The target is a Streptomyces DEAD/DEAH box helicase family protein, possibly a single domain of it: MVLACGTGKTLIALRAAEALDTRLLLVWCRSRDLIGQWAQAARADGRREPLMAVSSLEAHKHPVLAEAEASSTGSGEYLAYWLAQRAKKNEPATVFVTLDSLLRIEEIQHSVFPAAVFDLAFADEAHRTAGG

The starting design is a 73-residue minibinder: HSNRPLLQRFFNKLPIVGVIFLDDGEINVEEIRPLHEKQKKIRAEFLKTDDPEKKKELAKQMMEIAEEVDKLQ

The site has three parts. The binder's first helix covers a hydrophobic patch formed by target L26, W28, L99 and L102. Its strand pairs with the target strand at A121 and A123. Its second helix runs from target A16 and L20 to the target loop around V117 and D119. All structures and binding effects here come from computation, not measurement. Mutations always refer to the binder, and each design is compared with the current lead, initially the starting design.

Which way does binding move with F21V+Q73E? It is predicted to deteriorate. Binder F21 rests against target A123, which the smaller valine hardly reaches, while position 73 makes no lasting contact in either form. Lost packing along the strand is a plausible cause.

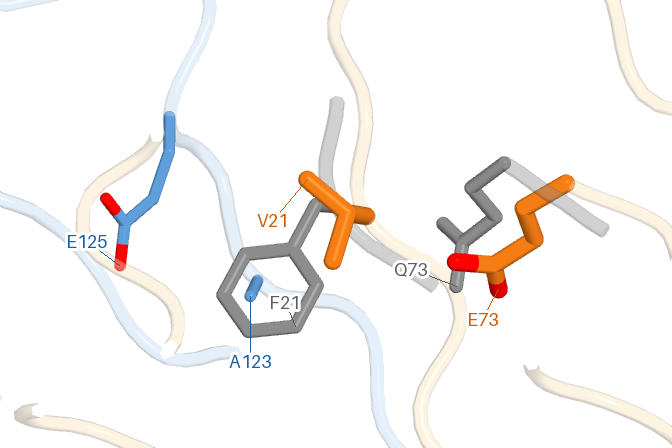
F21V+Q73E with target A123 and E125; in close-ups, old side chains are gray, new ones orange and target residues blue. Throughout, dashed lines are the polar contacts of just the one model drawn; the discussion ignores those that don't recur across predictions.

Would N3H+F10I+P15G count as affinity-maturing? Yes, predicted affinity rises greatly, and this becomes the current lead. Binder position 3 trades target W28 and E125 for packing and a backbone hydrogen bond with A126. Binder I10 keeps target L102 and exchanges E106 for the more hydrophobic L103, while G15 only grazes target A116, where proline sat. Nearby, binder F11, L14 and I16 gain target W28, I105 and L26, respectively. The helix may settle better into the patch, though no single mutation can take the credit.

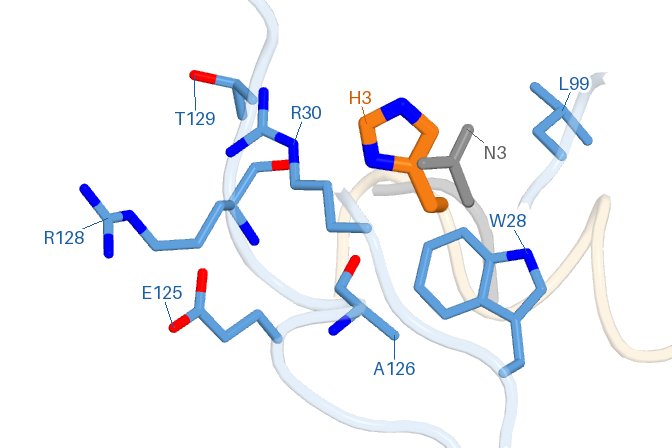
N3H among target W28, R30, E125 and A126.

Is H3Q+L14M+R43Q beneficial for engaging the target? No, it is modelled as detrimental. Binder Q3 keeps the backbone bond to target A126, and M14 shifts from target I105 and E106 to L102 and A116. Binder Q43 retains arginine's hydrogen bonds to the target loop but loses its packing against V117, F118 and D119. That reduced coverage may contribute.

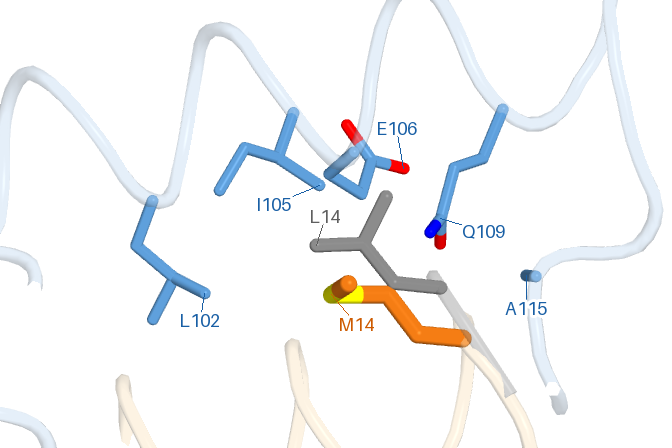
L14M near target L102, I105, E106 and Q109.

What happens to binding with N12G+V17P? It deteriorates sharply in the prediction. Binder position 12 has no stable contact before or after, and P17 gains one with target D119. Elsewhere, binder F11, I16 and V19 lose target W28, L26 and F122, respectively. Glycine and proline both alter backbone preferences, so the pair may shift neighbouring hydrophobic residues in this background.

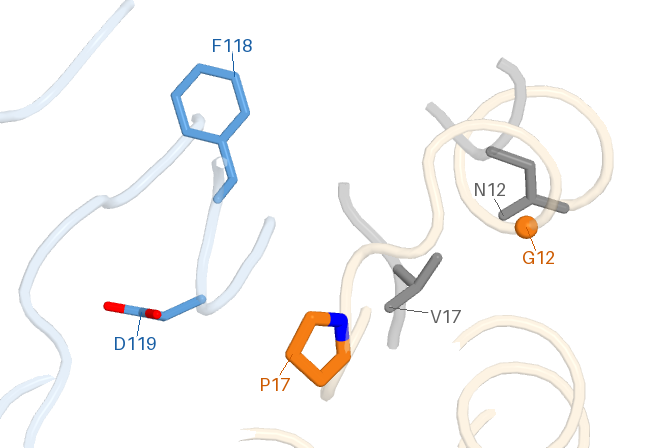
V17P+N12G with target F118 and D119, the old binder overlaid on the new pose.

Does R33M+H36Q+L47A mature affinity? No, computed affinity erodes severely. Binder M33 and Q36 still touch target L20, but the hydrogen bonds to the backbone of target A19 and L20 disappear, as does position 36's contact with target L120. Alanine cannot reach target A116 and V117 as binder L47 does. The second helix appears to loosen along its length.

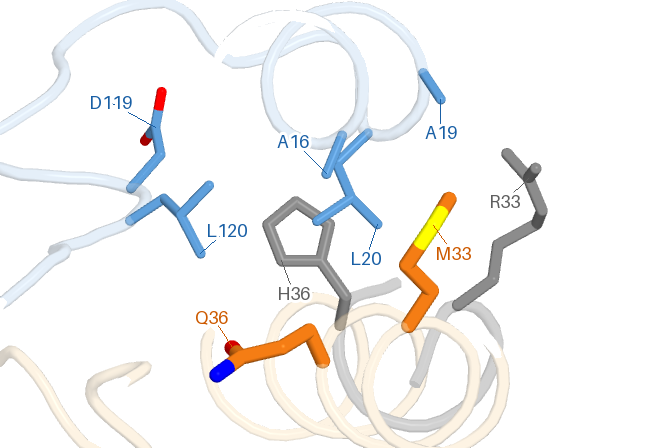
H36Q+R33M beside target A19, L20 and L120.

Can E37Y+L47A be regarded as beneficial? No, it is expected to weaken binding. Binder Y37 replaces a like-charge encounter with target D21 by a hydrogen bond, which looks helpful. However, A47 again gives up target A116 and V117, and binder R43 and F46 also lose loop contacts. The repeated setback suggests that leucine matters here, although L47A is never tested alone.

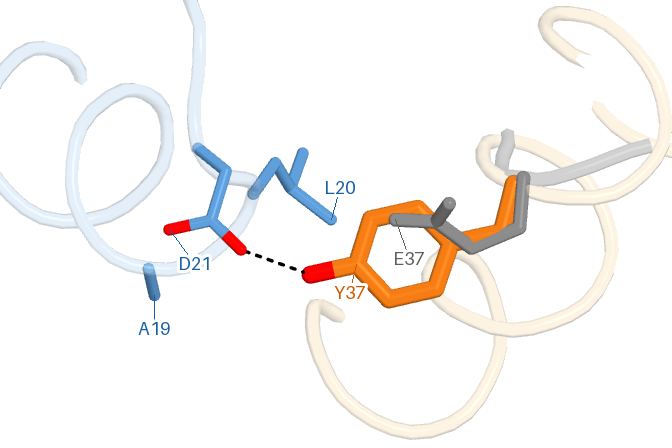
E37Y near target A19, L20 and D21.

In which direction does H1K+F21I+L47R shift binding? Downward, according to the prediction. Binder position 1 loses a faint contact with target H127, and position 21 moves from target A123 and A126 to E125. Binder R47 hydrogen-bonds to the backbone of target A116 and V117, where leucine supplies nonpolar contact. Such bonds compete with water and may not repay the lost packing.

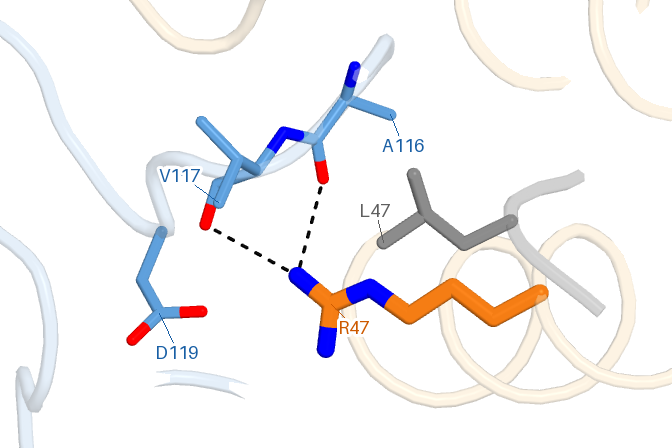
L47R beside target A116, V117 and D119.

Would Q8F+V17P+F46Y be an affinity-maturing change? Yes, modelled affinity improves, and all three mutations join the current lead. Binder position 8 stays off the target, Y46 loses phenylalanine's contact with target A116, and P17 meets target D119. Binder F11 also gains target L26 and A121, so the benefit may be partly indirect. V17P has now appeared in both a loss and a gain, a reminder that accompanying mutations matter.

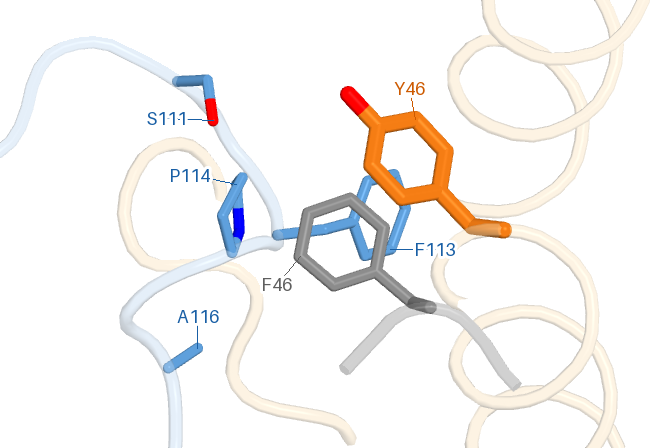
F46Y with target S111, F113, P114 and A116.

Does I10Y+P17V help engagement of the target? No, it is predicted to be detrimental. Binder position 10 still lies against target L102 and E106, and position 17 against target D119. The contacts do not explain the decline.

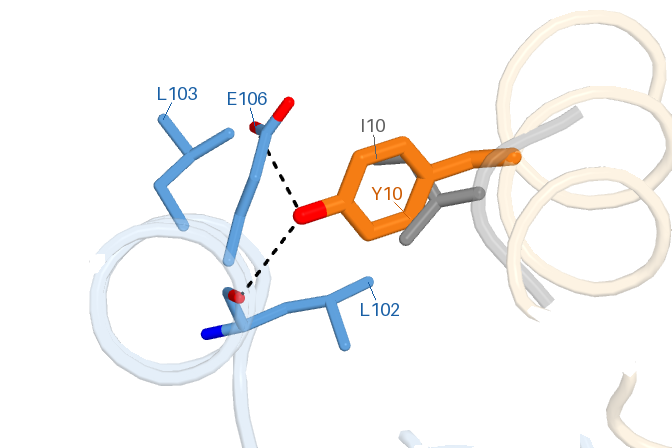
I10Y beside target L102, L103 and E106.

How does binding respond to I10L+F11W+M62V? Computed binding falls steeply. Binder L10 keeps the same partners, and position 62 stays clear of the target. Binder F11, however, nestles among target L26, W28, L102 and A121, whereas tryptophan holds no stable contact. The larger ring probably does not fit this pocket.

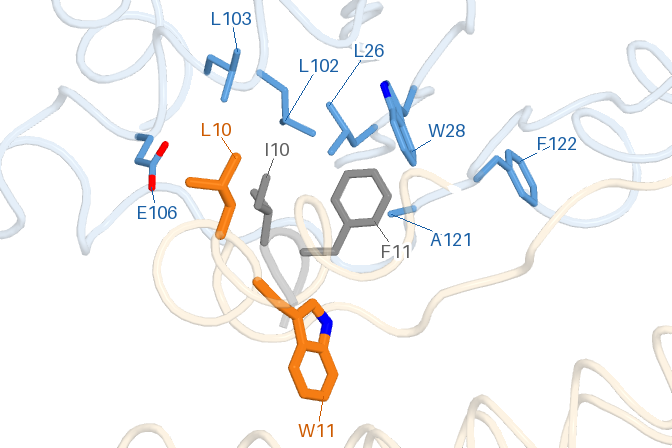
F11W+I10L among target L26, W28, L102, E106 and A121.

Is L6D+P17T affinity-maturing? No, it heavily erodes predicted affinity. Binder L6 covers target L99, a contact that aspartate abandons, and a charged group is a poor partner for leucine. Binder T17 only brushes target F118, D119 and L120, where proline sits against D119. Either loss could contribute.

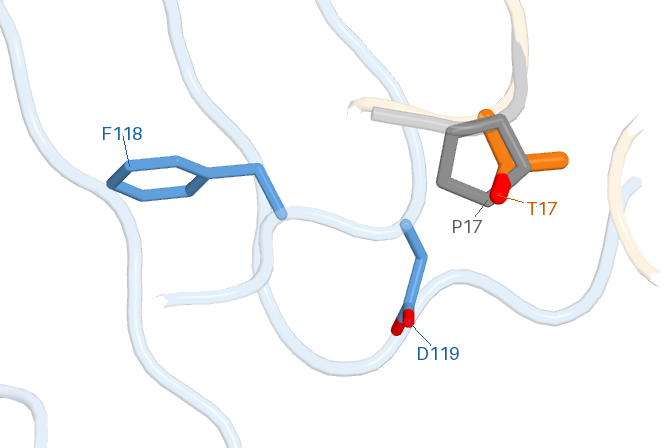
P17T near target F118 and D119.

Can L7I+R33Y be called beneficial for binding? No, it is predicted to be roughly inconsequential, and the current lead stays. Binder I7 preserves the contact with target W28. Binder Y33 remains against target L20 and swaps a hydrogen bond to the A19 backbone for one to D21, possibly an even trade.

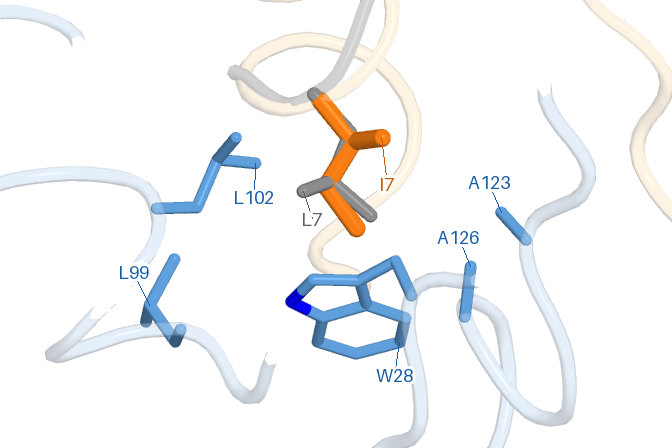
L7I with target W28, L99 and L102.

Which way does R4F+P17N+M62L take binding? Far downward, in the prediction. Binder F4 adds target A126 to its position's contact with H127, and position 62 remains outside the interface. Binder N17 loses target D119 and only skims F118, while binder F11 and I16 lose target A121 and L120, respectively. Removing proline may unsettle the loop and its neighbours.

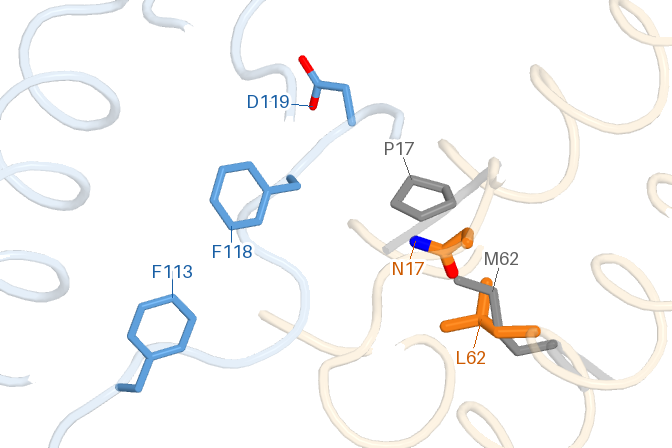
P17N+M62L with target F113, F118 and D119.

Would R9H+F11Y+Y46V mature affinity? No, affinity is expected to erode. Binder H9 loses arginine's salt bridge to target E106, and position 46 has no lasting contact either way. Binder Y11 stays in the pocket and hydrogen-bonds to the backbone of target W28 and F122, but gives up packing against W28. Burying a hydroxyl may cost more than those bonds return, though the lost salt bridge is also a candidate.

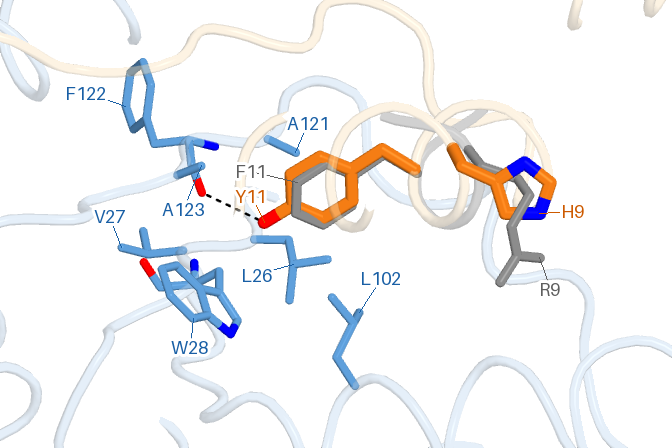
F11Y+R9H with target L26, W28, L102, A121 and F122.

Is I16V+D23N+V29L good for engaging the target? No, modelled binding is about the same, and the mutations are not kept. Binder V16 retains target F118, L120 and A121, and L29 retains target A16 and L20. Binder N23 removes a negative charge near target D124 but also loses hydrogen bonds to the backbone of target E125, A126 and H127. These effects may cancel.

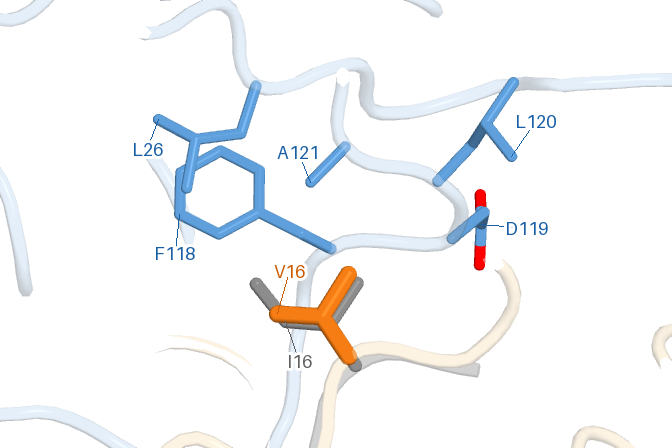
I16V beside target F118, L120 and A121.

What is the direction of any binding change with N12G+A66S? Upward: predicted binding improves, making this the current lead. Neither position holds a target contact before or after, so direct contacts offer no explanation. Elsewhere, binder S2 and H3 gain hydrogen bonds to target E125 and binder R4 forms a salt bridge with it, while binder H3 and F21 lose contacts with target A126. This rearrangement may help. N12G earlier accompanied a large loss, so glycine here is no guarantee.

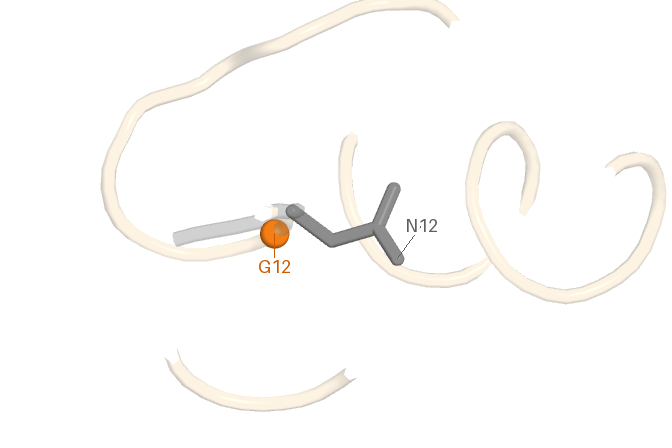
N12G, with no target residue close enough to draw.

Does H3N+P17V+Y46F qualify as affinity-maturing? No, computed affinity drops greatly. Each mutation restores a starting residue and keeps its target partners: W28 and E125 for position 3, D119 for 17, and A116 for 46. Those contacts leave the drop unexplained, although binder R4 loses its salt bridge and binder V19 and L47 lose some packing.

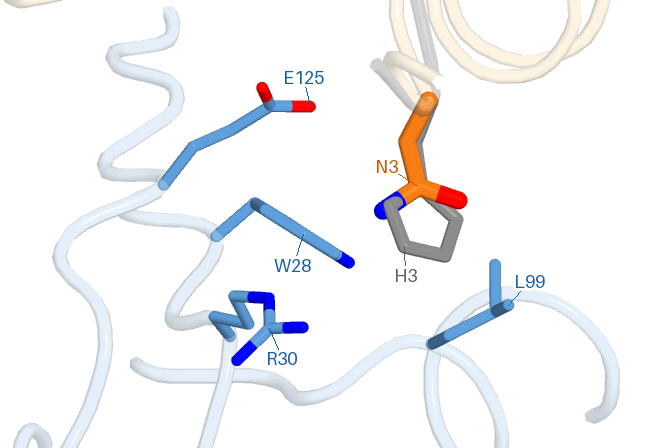
H3N near target W28, R30, L99 and E125.

Can L7M+F8L+D70A be regarded as beneficial? No, it is predicted to be strongly detrimental. Binder M7 reaches target L102 as well as W28, while positions 8 and 70 stay off the target. Binder S2 and H3 lose their hydrogen bonds to target E125. Methionine might displace the start of the helix, or the other mutations might affect the binder's own fold.

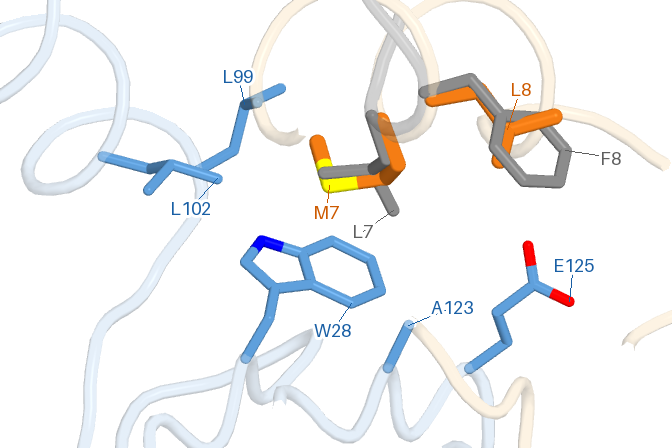
L7M+F8L with target W28, L99, L102 and E125.

How does binding change with L7M+G15F+I20L? Modelled binding deteriorates sharply. Binder M7 again adds target L102, F15 grazes target A116 just as glycine does, and binder L20 preserves the strand's packing and backbone bonds. Meanwhile, binder R4, F11 and L14 lose target E125, L26 and I105, respectively. Both designs with L7M fare badly, which casts suspicion on it without isolating it.

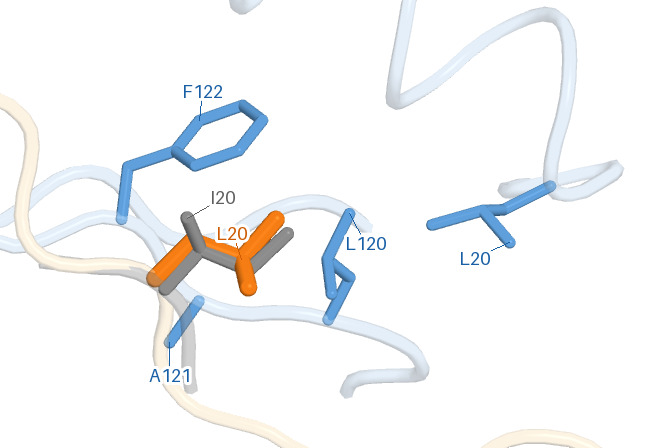
I20L among target L20, L120, A121 and F122.

The best design overall carries N3H+Q8F+F10I+N12G+P15G+V17P+F46Y+A66S and is predicted to bind far better than the start: HSHRPLLFRIFGKLGIPGVIFLDDGEINVEEIRPLHEKQKKIRAEYLKTDDPEKKKELAKQMMEISEEVDKLQ

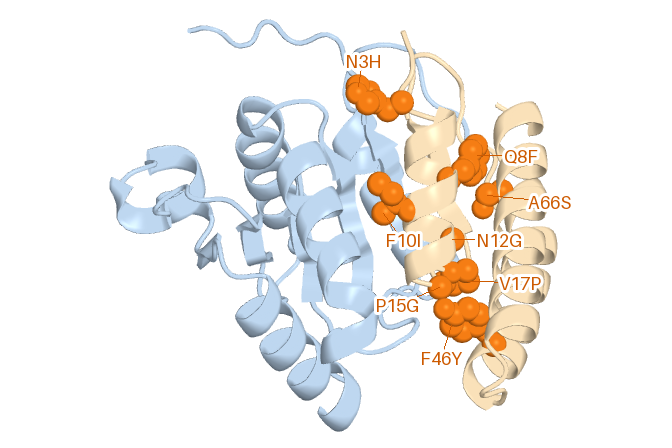
The final complex, with the target pale blue, the binder pale orange and side chains that differ from the start as orange spheres.

The predictions favor a first helix with closely fitted hydrophobic side chains: binder L6 on target L99, L7 on W28, I10 on L102, L14 on I105, and phenylalanine at 11 in the pocket of target L26, L102 and A121. Polar partners suit the acidic edges, with binder S2, H3 and R4 at target E125 and binder K13 at target E106.

In the middle, the favored design has proline at binder position 17, and every design that replaces it does worse, though always alongside other mutations. Binder G18, I20 and L22 supply backbone pairing with target A121 and A123, while the hydrophobic side chains of binder I20, F21 and L22 cover that strand. Along the second helix, the predictions favor long hydrogen-bond donors at binder 33, 40 and 43 for the target backbone, with R43 also pairing with target D119, and leucine at 47 against target A116.

Similar aliphatic residues appear tolerated at binder 16 and 29. The changes to avoid, judging from combined mutations, are a charge at 6, methionine at 7, a larger or more polar ring at 11, smaller branched residues at 21, and alanine or arginine at 47. The predictions generally favor preserving hydrophobic fit over adding a hydrogen bond at its expense.